A tryptophan sits on a strand of the protocatechuate 3,4-dioxygenase beta subunit from Bradyrhizobium, near a largely hydrophobic loop and a short helical stretch. Together they formed the site for a series of variants of an 80-residue minibinder.

The target sequence: MVSTTETDGMHASENRHRTPDQILGPYFPMGHTPVTQADLTCVNGVDGFAQGEIIEVTGRILNLAGEPVRSVPVTIWQANTFGRYDHGNDPNPAPLDPNFVGCVGVQSDEDGIYRIKTVKPGAYPAGPDWVRPPHIHIEVHGRFERLITQMYFPDEPLNASDRLLNTALRPDLLIAKPVSSEDGCGHRVLNFDIVLSRG

The starting binder: SPTPLEEAEEVVEKVYEEIKEKNLSNFFEVPIERGKVLFSVFKDNNGVWHFYRLVAYPGEEARRVDIEVKDDKIVNIYEA

This is the structural model for those sequences.
């Protein structure tokens, strides 16, 4: 619901915290320009849709003062539903999904909002006795700073023990929040707001 | 006390030869006096090693320090 008018006290009364940094990870497609599209669940020119739970992720990019961070690039990359990245260095033998686009670029709009349609990524092994919970990598190129972080999913048993999530003092800031669907879109919507220092 | 950038550089210096020799690319965790350095690493097609690091001290926000090594020399450092 977008009926809220920001009051003078709203910016001052919220204890905003910069979204914690996370590492880039080994599967960022260095040297490639991300495909510019907001839908990871289909490949342009190919019939069919990605396998897995279809979800939408949306959020507002703000600075610490509560101002929207408008028209900035957001890069998103993730494993497919099977936990496999489309990256030559991913040792995971799980299958690729020919209908899944693993890395995309979008922009925040004039209200600081970004949105994508994707699948929930699979968990995958990162080392001995360490399986990463489902997560999505996000990079925001603000005007004054670059944030690299990871969005995690609510109610995931692997979150509590994950070595990367738990480097944050506030790991709750990296866990997406369910949004009640008002229009029966047929798939789960998750909110993940991103807070930069200055923008 | 060393800064997060100094901690990150020291860890790269300690592990770089082993990572290069074994062509390692997985996640690594290195203890340091005040905490730990978590990192992932890969070598790109131009021969640049990328060290994507998170310097974590107990009770503090982790700091991201990204280091690029080419020809056995640190050539770029990015601190979040």
């Amino acid at each position: 619901m977008v009926s809220t008018t920001e009051t003078d006290g709203m910016h001052a009364s919220e204890n905003r915290h910069r979204t914690p940094d996370q590492i880039l990870g080994p599967y960022f497609p260095m040297g490639h320009t991300p495909v510019t599209q907001a839908d990871l669940t289909c490949v342009n020119g190919v019939d069919g849709f990605a396998q897995g739970e279809i979800i939408e992720v949306t959020g507002r990019i703000l600075n610490l003062a509560g101002e929207p961070v408008r028209s900035v690039p957001v890069t998103i990359w993730q494993a497919n539903t099977f936990g496999r990245y489309d990256h030559g260095n991913d040792p995971n033998p799980a299958p690729l999904d020919p209908n899944f686009v693993g890395c995309v670029g979008v922009q925040s709009d004039e209200d600081g909002i970004y949105r994508i349609k994707t699948v929930k990524p699979g968990a995958y092994p990162a080392g001995p006795d360490w399986v990463r919970p489902p997560h999505i990598h996000i990079e925001v190129h603000g005007r004054f700073e670059r944030l690299i972080t990871q969005m995690y999913f609510p109610d995931e048993p692997l979150n509590a023990s994950d070595r990367l999530l738990n480097t944050a003092l506030r790991p709750d800031l990296l866990i997406a929040k369910p949004v009640s669907s008002e229009d029966g879109c047929g798939h789960r919507v998750l909110n993940f707001d991103i807070v930069l220092s200055r923008g | 006390s060393p800064t997060p950038l100094e901690e990150a550089e020291e860890v790269v210096e300690k592990v770089y030869e082993e990572i290069k020799e074994k062509n390692l690319s997985n996640f690594f965790e290195v203890p340091i006096e005040r905490g730990k350095v978590l990192f992932s690493v890969f070598k790109d097609n131009n021969g640049v090693w990328h060290f994507y690091r998170l310097v974590a001290y107990p009770g503090e926000e982790a700091r991201r320090v990204d280091i690029e090594v080419k020809d056995d020399k640190i050539v770029n450092i990015y601190e979040a």

Every structure and outcome here was computed, so the rankings reflect predictions and not laboratory measurements.

The starting binder presented a sheet to the site. Its first strand placed F27 against target I23, W130 and L164, and paired E29 with target R163. The second and third strands covered much of the target loop from D21 to M30 and reached target T167. On the fourth, R64 formed a salt bridge with target D21.

The first variant, Y52S on the binder's third strand, was a far better predicted binder than the start. The tyrosine had rested against target L24, and serine kept that contact while adding a hydrogen bond to the L24 backbone. Nearby, binder S40 reached target I23 and binder F42 reached target P26, although L54 lost target D21. A short side chain probably let the sheet settle against the loop, with its hydroxyl at the right distance for the backbone. Y52S was carried forward.

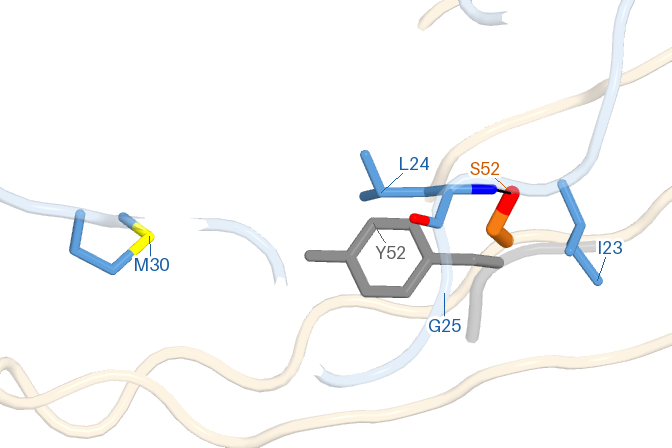
Y52S with target I23, L24, G25 and M30, with the old side chain in gray, the new one in orange and target residues in blue. Each close-up shows one of several predicted models, with close polar atoms joined by dashes; the text follows the consensus of the predictions, so the two can differ.

F27Y, on the first strand, left predicted binding about level with the best design so far. In that design the phenylalanine touched target P26 and A126. Tyrosine also met I23, Y124, W130 and L164, and formed a hydrogen bond to Y124. These extra contacts brought no clear benefit, so F27 stayed.

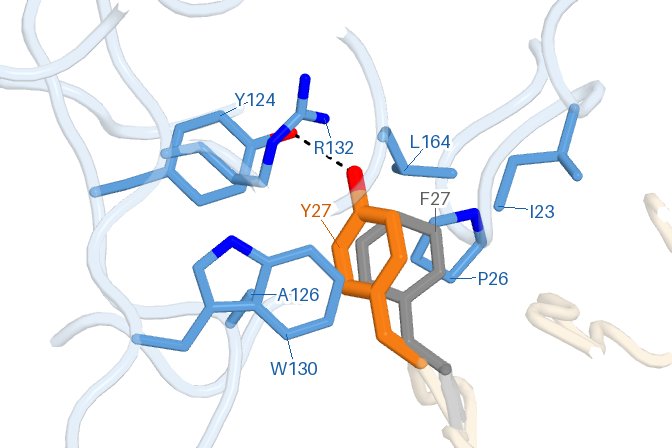
F27Y among target I23, P26, Y124, A126, W130 and L164.

With L54K on the third strand, the design became a far poorer predicted binder. Leucine had lain against target T167. The lysine variant adopted a different pose, in which K54 met target L24 and M30 and hydrogen bonded to the backbones of P26 and F28. Burying a charge is costly, which may be why the original arrangement was lost. The leucine was retained.

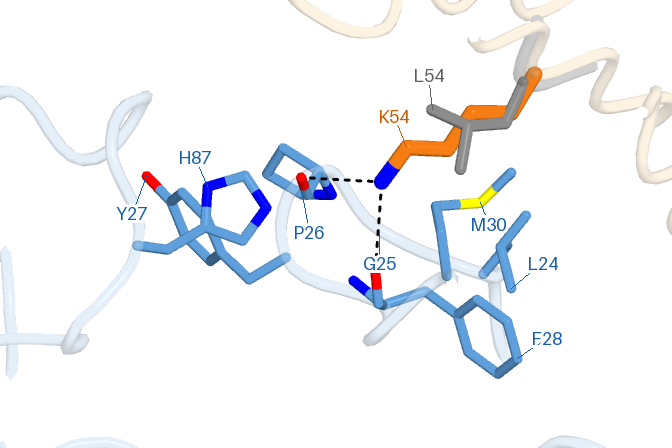
L54K with target L24, P26, F28 and M30, the old binder superimposed on the variant's pose.

E29K reversed a charge on the first strand and also gave a much poorer predicted binder. Glutamate had formed a salt bridge with target R163, whereas the variant could not be placed on the target with confidence. Lysine would set one positive charge beside another, so the likely cause was an attraction turned into a repulsion. E29 was kept.

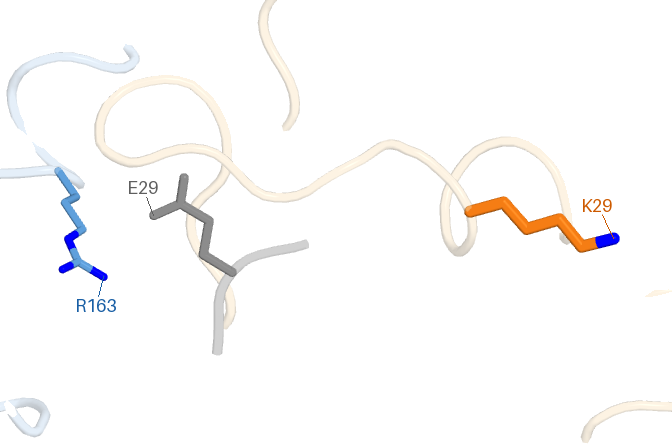
E29K beside target R163, with the variant overlaid on the earlier design's pose.

Next came N26G, on the same strand, which made a better predicted binder. Both asparagine and glycine only grazed target P26, and the changes appeared on either side. Binder F27 gained contacts with target Y27 and Y124, while binder S25 lost its hydrogen bond and packing with target N89. Glycine allows backbone angles that other residues resist, and it may have helped the neighboring ring seat itself. N26G joined Y52S in the best design so far.

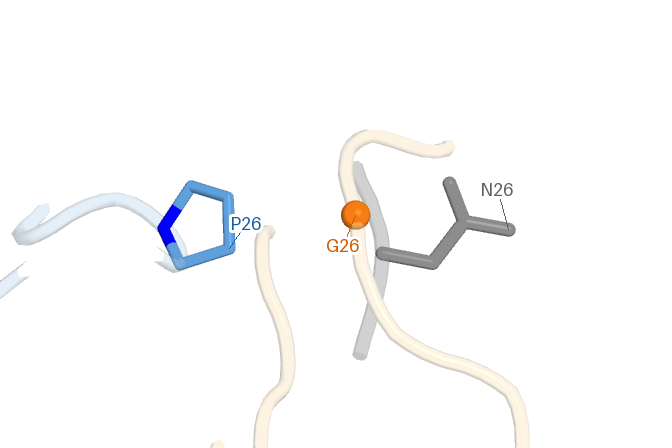
N26G next to target P26.

The pair L38V/E61Y, on the second strand and in a loop, produced a far poorer predicted binder. L38 had nestled against target W130, R163 and L164, and E61 had touched target L169 and hydrogen bonded to its backbone. The variant docked differently, with V38 on target M30 and Y61 on target H87 and G88. Valine's shorter reach or the loss of the glutamate's hydrogen bond could have unsettled the original pose, but the two effects could not be separated. Neither mutation was kept.

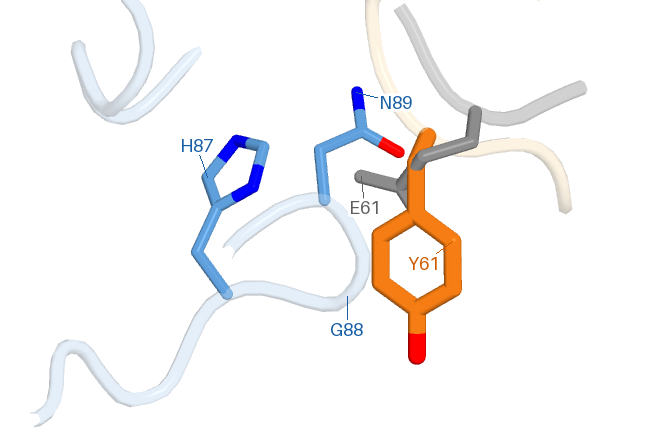
E61Y with target H87, G88 and N89, the old binder superimposed on the variant's pose.

F39R/E60W, again combining a second-strand mutation with one in a loop, was a much poorer predicted binder too. The original residues had only brushed the target, F39 at I23 and E60 at L169, yet no reliable pose emerged for the variant. Lost contacts did not explain this. One possibility is that F39 supported the binder's own core, where arginine would fit badly, though the bulky tryptophan may also have contributed. The pair was dropped.

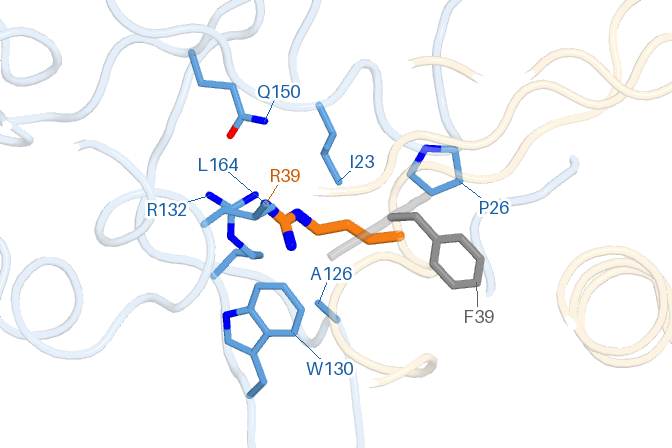
F39R overlaid on the earlier design's pose, with target residues including I23, P26, W130 and R132.

A62T, a small enlargement in the binder loop after the third strand, made a poorer predicted binder. Threonine touched target T167 just as alanine had. However, binder A56 lost its own contact with T167 and binder F27 lost target Y27, while binder Y78 gained a hydrogen bond to the backbone of target R146. The branched side chain may have nudged the loop away from the target helix. Alanine remained.

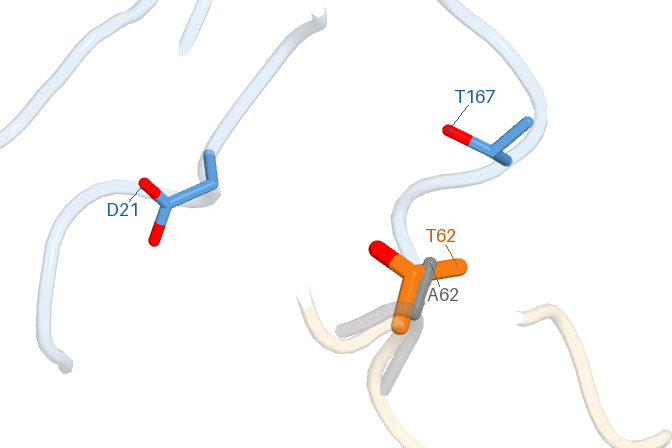
A62T with target D21 and T167.

Combining first-strand and third-strand mutations in F27Y/R53M yielded a better predicted binder. The new tyrosine kept the ring's contacts with target I23, P26, Y124, A126, W130 and L164, lost target Y27, and added a hydrogen bond to Y124. Position 53 hardly reached target I23 as either arginine or methionine. Elsewhere, binder S40 picked up target P26 and L54 picked up target D21. Since F27Y alone had been neutral in an earlier background, the hydrogen bond could not simply be credited with the gain. Both mutations were carried forward.

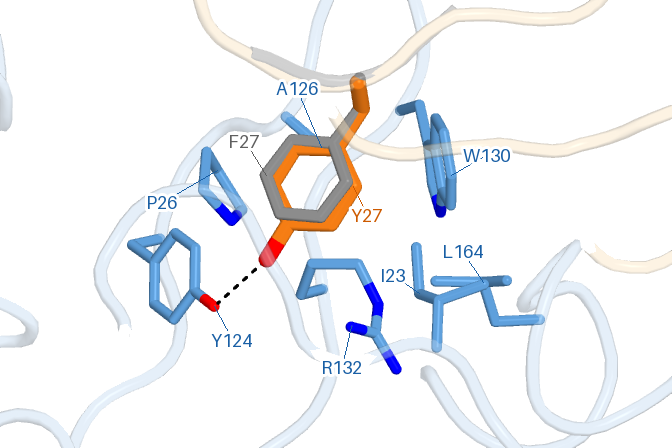
F27Y with target I23, P26, Y124, A126, W130 and L164 around it.

I19V, in the binder's first helix, made no appreciable difference to predicted binding. Neither side chain had a consistent contact with the target, and the helix apparently tolerated one carbon fewer. The best design so far kept I19.

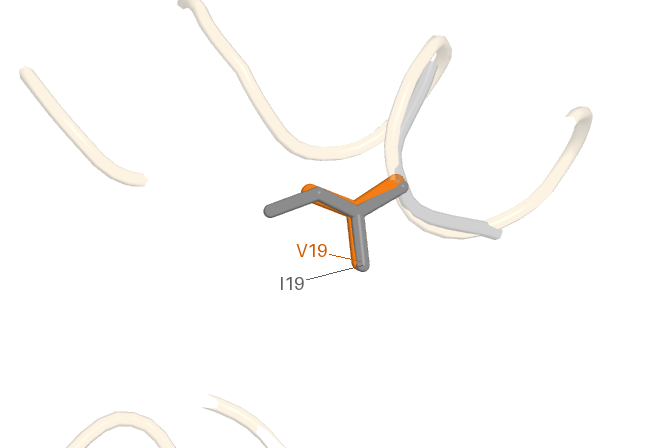
I19V, with no target residue near enough to be drawn.

The variant S25Y/S40I, altering a loop and the second strand, was a far poorer predicted binder. Position 25 stayed at the fringe of target N89. At position 40, isoleucine kept the contacts with target G25 and P26 and added I23, but it could not supply serine's hydrogen bond to the G25 backbone. Binder Y27 also lost its packing against target P26 and Y124. This suggested crowding where a small hydroxyl had fitted, although S25Y could have shared the blame. Both serines were retained.

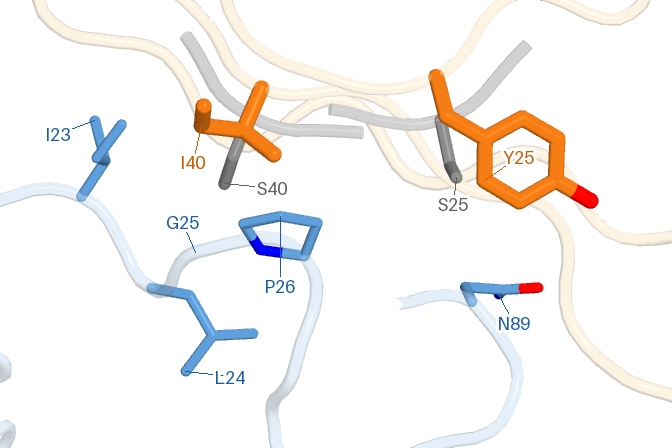
S40I and S25Y with target I23, L24, G25, P26 and N89.

D44I, farther along the second strand, was neither a better nor a poorer predicted binder. Aspartate and isoleucine both leaned on target M30. Binder H50 gained target L24, S52 lost target I23, and R64 no longer sat close to the positive charge of target R146. Position 44 seemed to accept either a charged or a hydrophobic side chain, and D44 stayed.

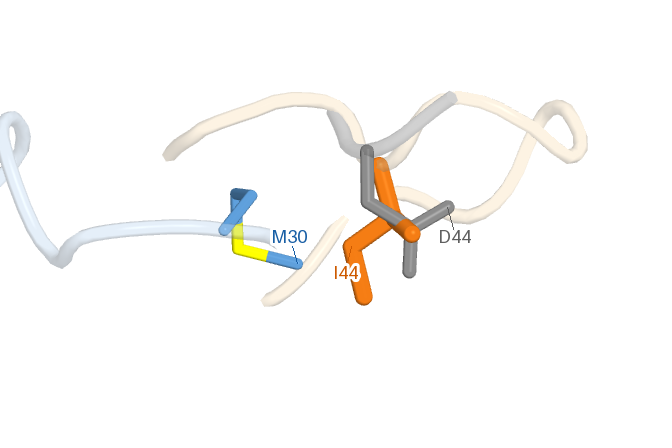
D44I beside target M30.

L38P/L54K changed the second and third strands together, and the result was a much poorer predicted binder. L38 had contacted target R163 and L164, while L54 had spanned target D21, Q22, I23 and T167. Without them, the binder's placement became uncertain. Proline lacks the backbone NH used in strand pairing and may have distorted the sheet, but L54K had already been damaging alone, so proline's share was unknown. Both leucines remained.

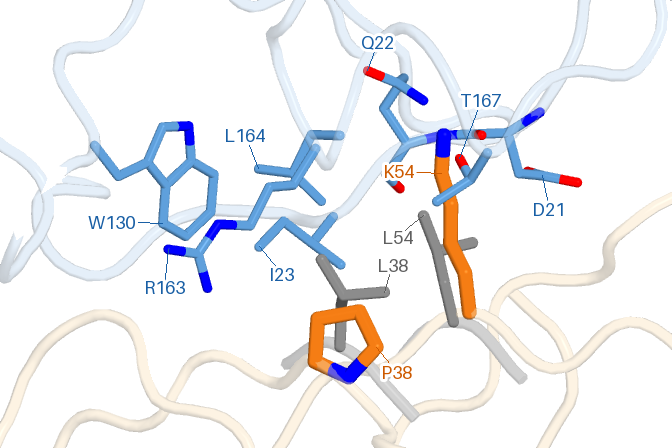
L54K and L38P overlaid on the earlier design's pose, with target D21, Q22, I23, W130, R163, L164 and T167.

Predicted binding held steady with F42I on the second strand. Phenylalanine had covered target L24, P26, F28 and M30, and isoleucine kept all but L24. A branched hydrophobic side chain seemed to serve this greasy stretch about as well as a ring. F42 was left in place.

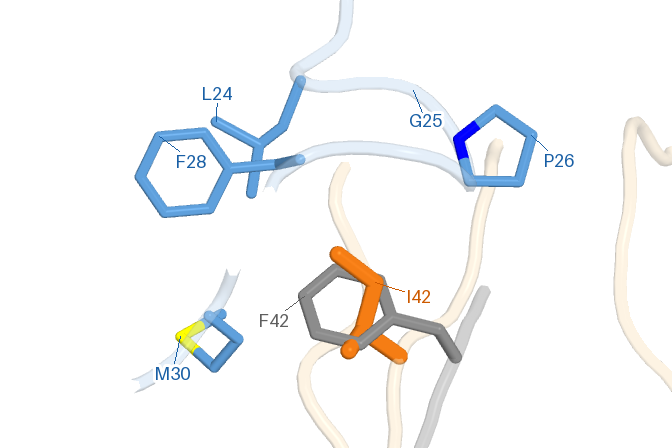
F42I against target L24, G25, P26, F28 and M30.

One position back, V41L gave a comparable predicted binder. Valine and leucine each made only glancing contact with target P26, as would be expected if this side chain pointed to the opposite face of the sheet from S40 and F42. Binder S40 gained a contact with target I23, without clear effect, and the mutation was not adopted.

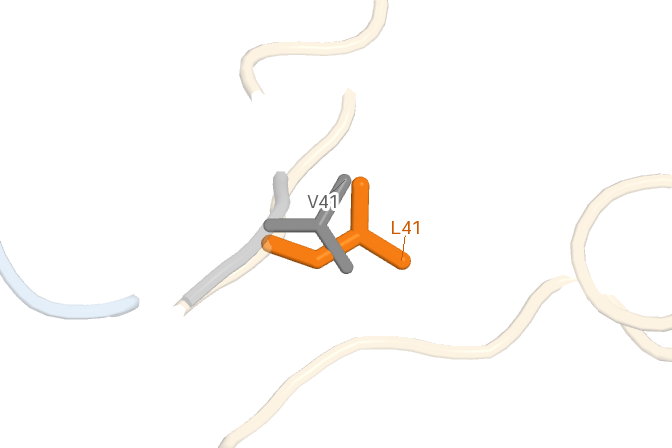
V41L, with no target residue within drawing distance.

Y27F restored the original first-strand residue, and predicted binding was essentially unchanged. Phenylalanine touched the same target residues as tyrosine but lacked the hydrogen bond to Y124, and binder L38 gained target T167. The hydroxyl therefore looked dispensable. Because this variant still carried R53M, it pointed to the methionine as the likelier source of the gain from F27Y/R53M, though the sparse contacts at position 53 did not explain why. The tyrosine stayed.

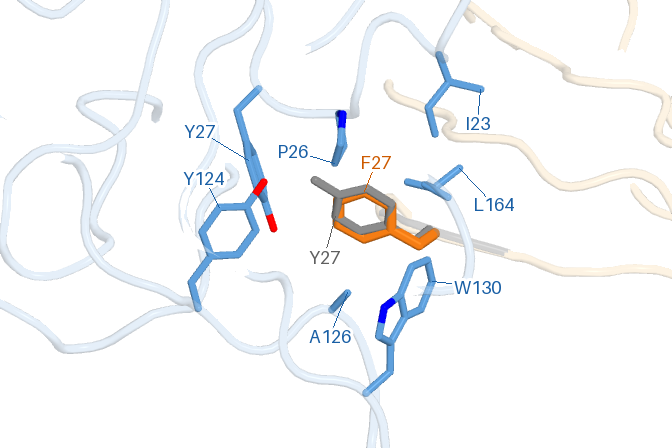
Y27F among target I23, P26, Y27, Y124, A126, W130 and L164.

The best design overall carried N26G/F27Y/Y52S/R53M. It was a far better predicted binder than the start, and its interface was modelled with confidence.

Its sequence: SPTPLEEAEEVVEKVYEEIKEKNLSGYFEVPIERGKVLFSVFKDNNGVWHFSMLVAYPGEEARRVDIEVKDDKIVNIYEA

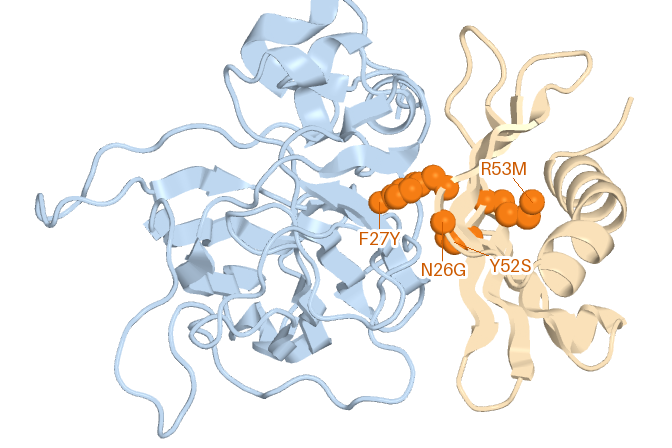
The whole final complex, with the target in pale blue, the binder in pale orange and the side chains that differ from the start as orange spheres.

Against this target, the predictions favored a sheet with small hydroxyl side chains facing the backbone of the target loop. Binder S52 hydrogen bonded to target L24, and binder S40 to target G25, with the cleaner evidence at position 52. Around them, the preferred side chains were largely hydrophobic: phenylalanine or tyrosine at 27 for the patch around target Y124 and W130, leucines at 38 and 54 reaching the target helix, and phenylalanine or isoleucine at 42.

The predictions also favored glutamate at 29 opposite target R163, glycine at 26, a small alanine at 62 and, less directly, methionine at 53. Binder R64 paired with target D21 in both the starting and final designs, but was never varied. The substitutions tried at binder positions 19, 41 and 44 mattered little.

The changes to avoid, by these predictions, were lysine at 29 or 54 and extra bulk at 52 or 62. Isoleucine at 40, valine or proline at 38, arginine at 39 and large aromatics at 25, 60 or 61 also deserve caution, although each was tested only as half of a pair.